Scientist: The target is Immunity protein 30 domain-containing protein, possibly just one domain of it: MFTDTLSSFLEKLASEEDLDEWYLSTFIDENIYSLSPTEAFEFSSHVIKLIKEKAPPDYTYELLSILLALQRQSNTTQIPETLKNSLNLFDDLIKKNPEKYVLNLAHELAQNYRIKL

The starting design is a 69-residue minibinder: SRSVEERHRIPSLYFSFLDYVEAMGEEGRRMTFEQAKAAIRRELPGQLTDEEVEKMAERTLERRARAAQ

Here is the predicted structure of the unmutated complex.
């Protein structure tokens, strides 16, 4: 199941094990591009929840990258329910951590979801 | 543990290249291994070692094969 696989991936990040340079692209290639559009949309809701609840801010890049891959795979601009309840999420992420990667990913996600920043 | 920027480098470059391949359409779906390496060097000049170029080309073709199933 995607949610179990994602949890295992995040545990590896938290354990501070040395990760291969291709760790994130491997996860996305193996677990996201094989999803149906419906599955990708459903799992987008789950990832948005994790972003909202995340304990370690160090994994914001990975979660935003995963969400973008899921949104692209879902083939829709429809806003998942968990995001409808938090339309300021991307603006808040940028304000808390204005690193270039946050700016780039949050802006692209907001554009794809048709959310004004 | 690596810095955030070190962790991000390869994924960011790879996803950028995959977007380029998608924009190529049928030409991207037909690239050979050598053509993929040449395209990577052309689109991401000076950003990857030769070993990284080869690995990225391999992964691009593997992704295409997986998508064909």
């Amino acid at each position: 199941m995607f949610t179990d696989t994602l949890s295992s991936f995040l545990e590896k990040l938290a354990s501070e094990e040395d990760l291969d340079e291709w760790y994130l692209s491997t996860f996305i290639d193996e677990n996201i591009y094989s999803l149906s559009p419906t599955e990708a949309f459903e799992f987008s809701s789950h990832v948005i929840k994790l972003i909202k609840e995340k304990a370690p801010p160090d994994y914001t890049y990975e979660l935003l990258s995963i969400l973008l891959a899921l949104q692209r795979q879902s083939n829709t601009t429809q806003i998942p329910e968990t995001l409808k309840n938090s339309l300021n999420l991307f603006d808040d992420l940028i304000k808390k951590n204005p690193e270039k990667y946050v700016l780039n990913l949050a802006h692209e996600l907001a554009q794809n979801y048709r959310i004004k920043l | 543990s690596r810095s955030v920027e070190e962790r991000h480098r390869i994924p960011s470059l790879y996803f950028s290249f995959l977007d380029y391949v998608e924009a190529m359409g049928e030409e991207g779906r037909r690239m050979t291994f050598e053509q993929a390496k040449a395209a990577i060097r052309r689109e991401l000049p000076g950003q990857l070692t030769d070993e990284e170029v080869e690995k990225m080309a391999e992964r691009t073709l593997e992704r295409r094969a997986r998508a064909a199933q």

Where do they meet?

Colleague: The binder's first helix lies across target residues Glu21, Trp22, Leu24, Ser25 and Ile28 and reaches Tyr61, Glu62 and Tyr101. Its fourth helix covers the target's Trp22 and Thr26. The structures and outcomes here are all computed, and no affinity is measured.

Scientist: True or false: mutating binder glutamate 52 to aspartate would cost some binding.

Colleague: False; predicted binding is retained. This fourth-helix residue now touches the target's Trp22, but it still holds a negative charge near the target's Glu21. The starting sequence remains the working design.

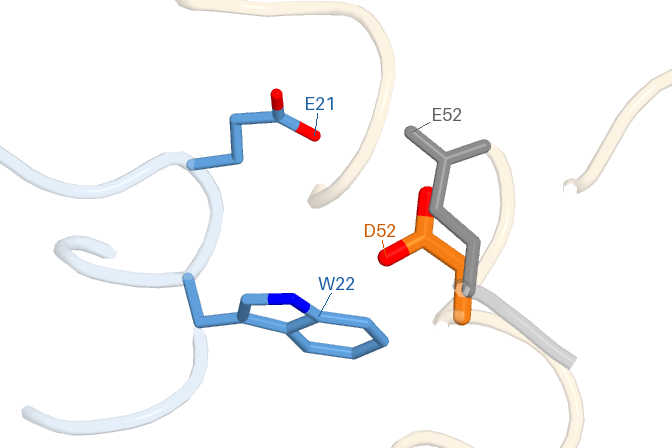
Binder glutamate 52 to aspartate beside target Glu21 and Trp22, with the old side chain gray, the new one orange and target residues blue. Only one of the repeated predictions is pictured each time, with dashes for its possible hydrogen bonds; the description keeps to bonds found in a majority of the models.

Scientist: If we swap histidine 8 to arginine, in the first helix, does the binder hold on any differently?

Colleague: Not really, by the prediction, so the mutation is set aside. Arginine keeps histidine's contacts with target Tyr61 and Tyr101 and adds a salt bridge to target Glu62. Binder Arg7, however, loses its hydrogen bond to the target's Asp58 backbone, which may offset the gain.

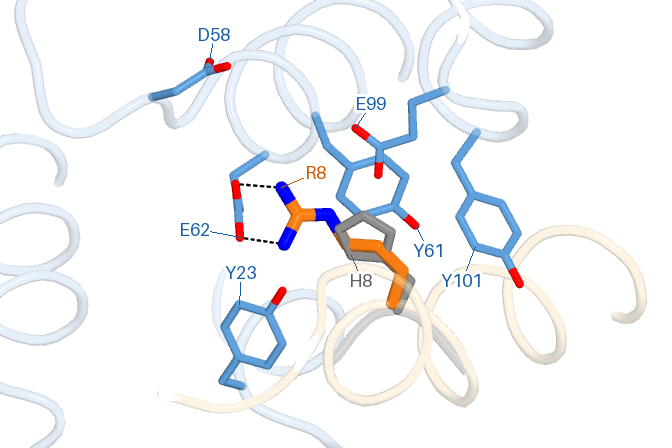
Binder histidine 8 to arginine, with target Asp58, Tyr61, Glu62 and Tyr101.

Scientist: What does changing the binder's own glutamate 62 to alanine do to the strength of the complex?

Colleague: Nothing notable is predicted. Neither side chain makes lasting contact with the target from this spot on the fourth helix. Glutamate stays.

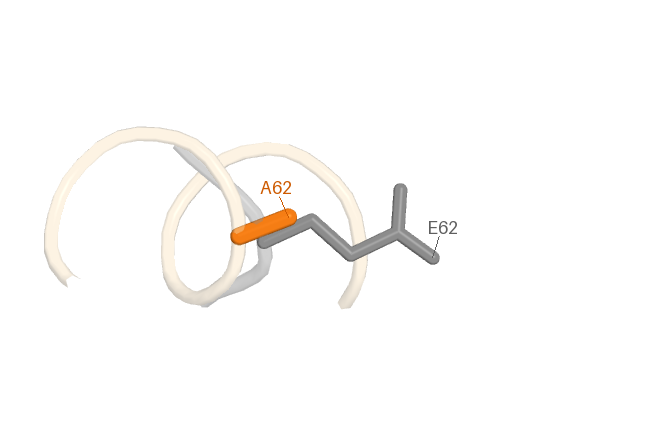
Binder glutamate 62 to alanine, with no target residue near enough to draw.

Scientist: Assume we mutate arginine 59 to serine. Is binding predicted to drop?

Colleague: No, it's predicted to stay level. Arginine lies against target Trp22 and hydrogen-bonds to Thr26, while the short serine only grazes Trp22 and Asp29. A new salt bridge from binder Arg9 to target Glu21 may compensate. The working design is unchanged.

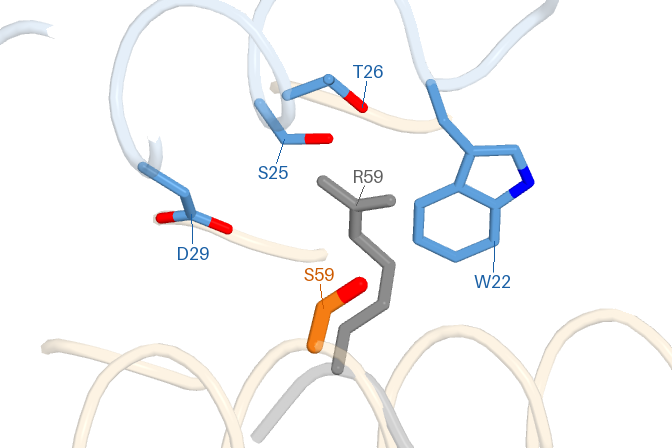
Binder arginine 59 to serine, with target Trp22, Thr26 and Asp29.

Scientist: How would methionine 56 to leucine change the interaction?

Colleague: It likely wouldn't, according to the model. Either hydrophobic side chain rests on the target's Trp22 from the fourth helix, so leucine seems to do the same job. Methionine stays.

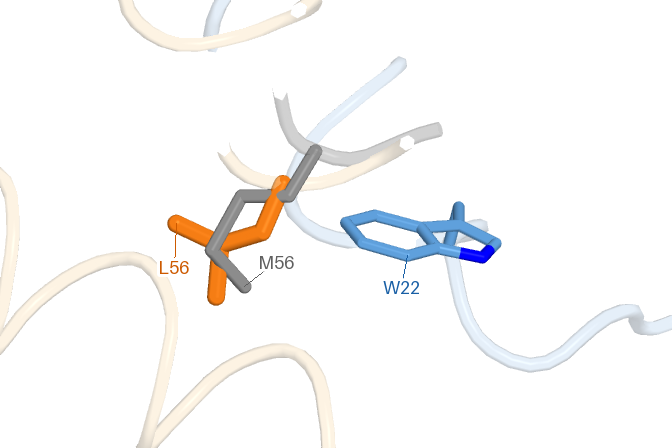
Binder methionine 56 to leucine, with target Trp22.

Scientist: Is binding preserved in the neighboring lysine 55 to methionine mutant?

Colleague: Yes, essentially preserved in the prediction. Both residues lean on target Trp22, which suggests that lysine contributes through its carbon chain more than its charge. This mutation isn't kept either.

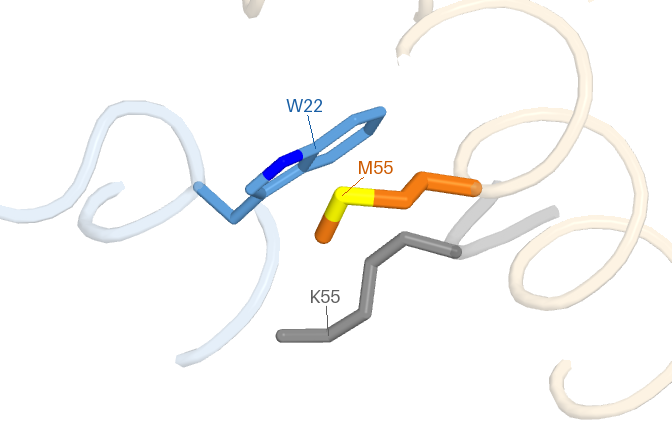
Binder lysine 55 to methionine, with target Trp22.

Scientist: True or false: serine 12 to phenylalanine, in the first helix, would cost some binding.

Colleague: False; modelled binding holds steady. Serine's hydrogen bonds to target Tyr61 give way to ring packing against Tyr101 and Asn104. Binder Glu5 and His8 also gain hydrogen bonds, to target Tyr101 and Glu99 respectively. It looks like an even trade, and serine stays.

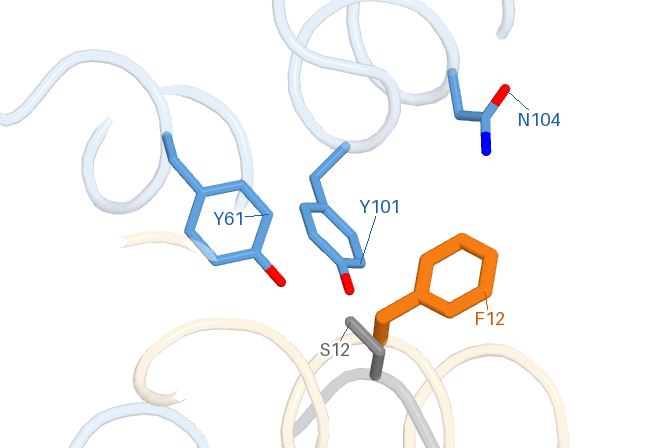
Binder serine 12 to phenylalanine, with target Tyr61, Tyr101 and Asn104.

Scientist: With isoleucine 10 to serine swapped in, is the binder's hold any different?

Colleague: Yes, it's predicted to be far weaker. Isoleucine reaches from the first helix to target Glu21 and Trp22, and with serine the binder can't be placed reliably at all. That leaves no contacts to compare, but a small polar group probably can't replace this hydrophobic anchor. Isoleucine stays.

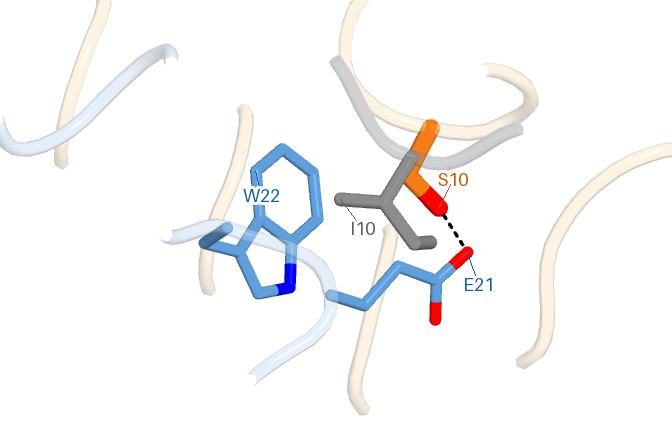
Binder isoleucine 10 to serine, with target Glu21 and Trp22.

Scientist: What do proline 11 to glutamine and glutamine 35 to glutamate together do to the complex?

Colleague: They strengthen it in the prediction, and this mutant becomes the working design. Proline sits against target Leu24 and Tyr61. Glutamine keeps those neighbors, extends to Glu21, Trp22 and Ser25, and hydrogen-bonds to the backbone of Glu21 and Ser25, which proline's side chain cannot do. Binder residue 35, on the third helix, has no lasting target contact either way. Gln11 is the likelier cause, though the mutations aren't tested separately.

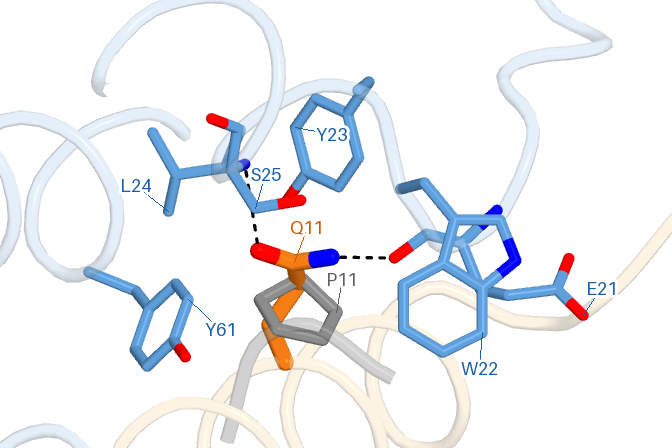
Binder proline 11 to glutamine, with target Glu21, Trp22, Leu24, Ser25 and Tyr61.

Scientist: Suppose we now mutate serine 12 to methionine. Is binding predicted to drop?

Colleague: Yes, it is, so serine stays. The hydrogen bonds to target Tyr61 vanish, and methionine only brushes Tyr61, Tyr101 and Asn104. Binder His8 also loses its hydrogen bonds to target Glu62 and Glu99. Phenylalanine, on the earlier design, supplied packing in return for serine's bonds, whereas methionine seems to supply little.

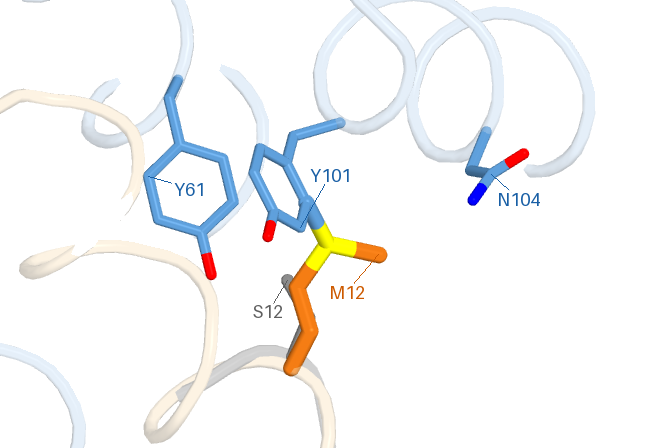
Binder serine 12 to methionine, with target Tyr61, Tyr101 and Asn104.

Scientist: How would histidine 8 to arginine change the interaction in this working design?

Colleague: It's predicted to strengthen it, and the mutation is carried forward. Histidine's hydrogen bonds to target Glu62 and Glu99 become salt bridges, and arginine also hydrogen-bonds to the Asp58 backbone. Binder Gln11 gains hydrogen bonds to the target's Leu24 backbone and Ser25. The same mutation was neutral earlier, perhaps because binder Arg7 already engaged Asp58 and Glu62. Those contacts went with the double mutation, leaving an acidic patch for Arg8 to use.

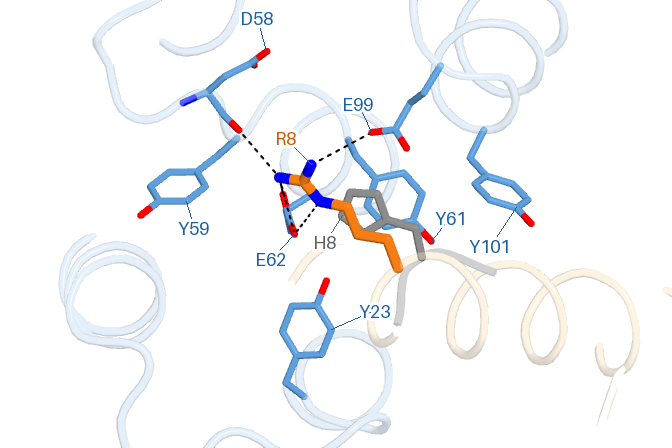
Binder histidine 8 to arginine, with target Asp58, Tyr61, Glu62 and Glu99.

Scientist: Is binding preserved with phenylalanine 15 to arginine, further along that helix?

Colleague: No, predicted binding is reduced, and phenylalanine stays. Its ring covers target Leu24, Ser25 and Ile28. Arginine moves off to Leu68 and Leu105, forming a salt bridge with Glu108 but approaching the like-charged Arg72. Binder Gln11 also loses touch with target Glu21 and Trp22. The new bridge apparently can't make up for these losses.

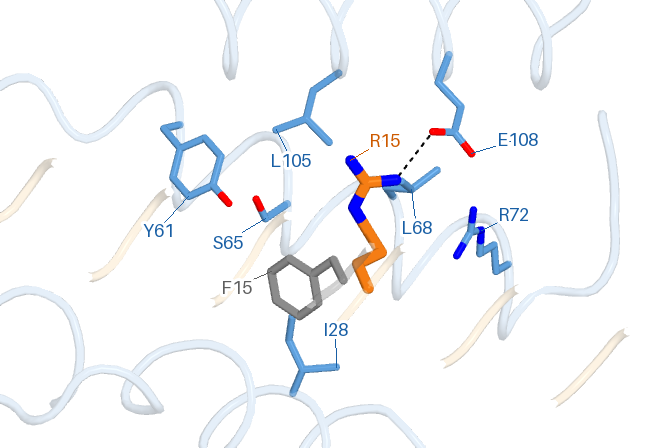
Binder phenylalanine 15 to arginine, with target Ile28, Leu68, Arg72, Leu105 and Glu108.

Scientist: True or false: arginine 8 to lysine would cost some binding.

Colleague: True; the predicted loss is large, so arginine stays. Lysine keeps the salt bridge to target Glu99 but loses the one to Glu62 and the hydrogen bond to the Asp58 backbone. Binder Gln11 again lets go of target Glu21 and Trp22. Charge alone seems insufficient, since arginine's broad guanidinium group can reach several partners at once.

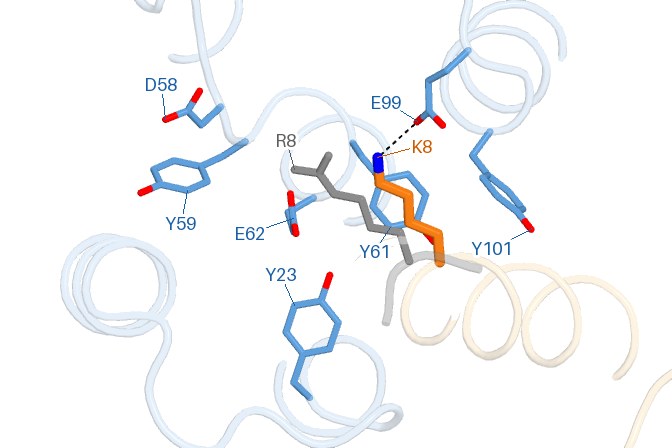
Binder arginine 8 to lysine, with target Asp58, Tyr61, Glu62 and Glu99.

Scientist: If we swap arginine 59 to isoleucine, does the binder hold on any differently?

Colleague: Yes, its modelled hold weakens, and arginine stays. Isoleucine still touches target Trp22 but gives up the hydrogen bonds to Ser25 and Thr26 and the salt bridge to Asp29. Serine was tolerated here in the starting design, where arginine had no bond to Ser25 or Asp29, so there may now be more to lose.

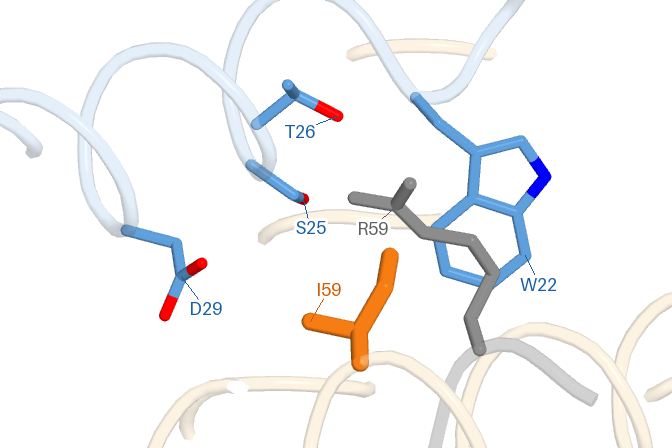
Binder arginine 59 to isoleucine, with target Trp22, Ser25, Thr26 and Asp29.

Scientist: What does glutamine 11 to tyrosine, together with phenylalanine 15 to tyrosine, do to the complex?

Colleague: It's predicted to weaken it, so neither mutation is kept. Tyr11 lies against target Leu24, Ser25, Ile28, Tyr61 and Ser65 without glutamine's backbone hydrogen bonds. Tyr15 leaves the Leu24 and Ile28 patch for target Leu68, hydrogen-bonding to Arg72 and Glu108. Either change could be responsible, or both.

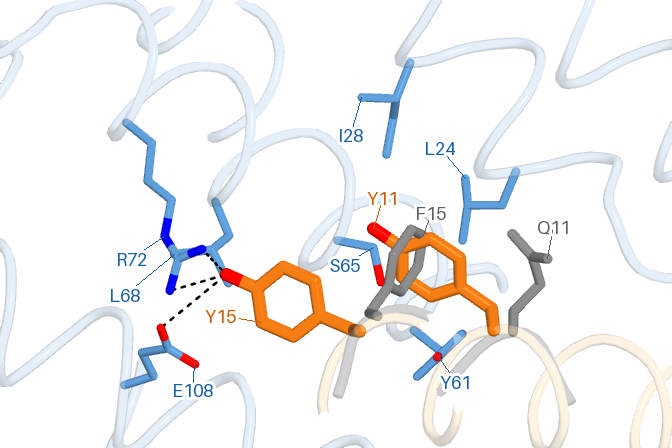
Binder glutamine 11 to tyrosine and phenylalanine 15 to tyrosine, with target Leu24, Ile28, Tyr61, Leu68, Arg72 and Glu108.

Scientist: Assume glutamate 52 to leucine is introduced. Is binding predicted to drop?

Colleague: No, it's predicted to rise, and this mutant becomes the working design. Glutamate by now has no lasting target contact, whereas leucine nestles against target Glu21. An uncharged side chain probably suits that acidic neighbor better, which fits with aspartate bringing no gain.

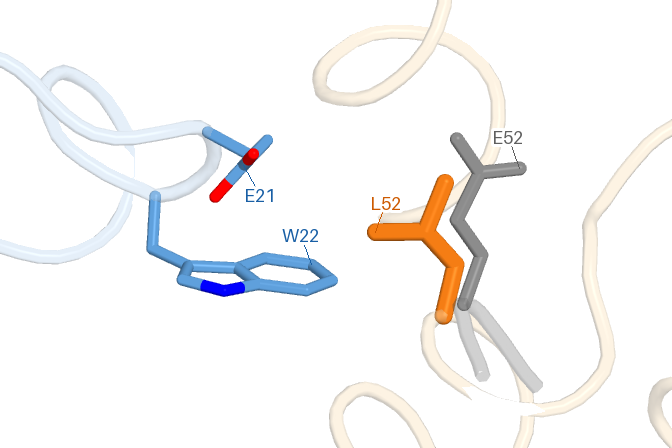
Binder glutamate 52 to leucine, with target Glu21 and Trp22.

Scientist: How would aspartate 19 to tyrosine, along with leucine 52 to isoleucine, change the interaction?

Colleague: They would weaken it, the model predicts, so both are dropped. On the first helix, tyrosine trades aspartate's salt bridge to target Arg72 for packing against Leu68 and Arg72, and removes a like charge near Glu108. Binder Glu22 picks up a bridge to Arg72. Isoleucine keeps contact with target Glu21 and adds Trp22. These contacts don't clearly explain the loss, and neither mutation can be singled out.

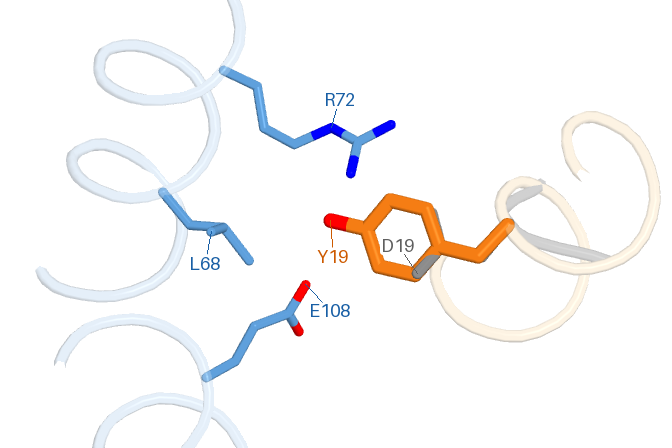
Binder aspartate 19 to tyrosine, with target Leu68, Arg72 and Glu108.

Scientist: Which design comes out best overall?

Colleague: The one carrying histidine 8 to arginine, proline 11 to glutamine, glutamine 35 to glutamate and glutamate 52 to leucine. It's predicted to bind far better than the start, with a confidently modelled interface.

Its sequence is: SRSVEERRRIQSLYFSFLDYVEAMGEEGRRMTFEEAKAAIRRELPGQLTDELVEKMAERTLERRARAAQ

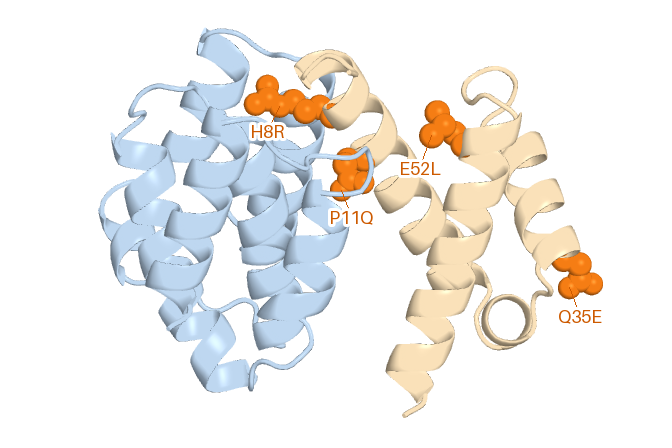
The whole final complex, with the target pale blue, the binder pale orange and side chains that differ from the start as orange spheres.

Scientist: So what does this target want from a binder?

Colleague: The predictions favor a first helix that combines hydrophobic anchors with well-placed polar groups. Binder Ile10 covers target Glu21 and Trp22, and Phe15 covers Leu24 and Ile28. Between them, Gln11 hydrogen-bonds to the target's backbone. Alongside that glutamine, position 8 favors arginine for the acidic patch around target Asp58 and Glu62, while Ser12 bonds to Tyr61.

On the fourth helix, they favor leucine at 52 beside target Glu21, side chains with nonpolar bulk at 55 and 56 against Trp22, and arginine at 59 reaching Thr26. They argue against serine at 10, lysine at 8, methionine at 12, arginine at 15 and isoleucine at 59. The paired changes, tyrosines at 11 and 15 or tyrosine at 19 with isoleucine at 52, are also disfavored.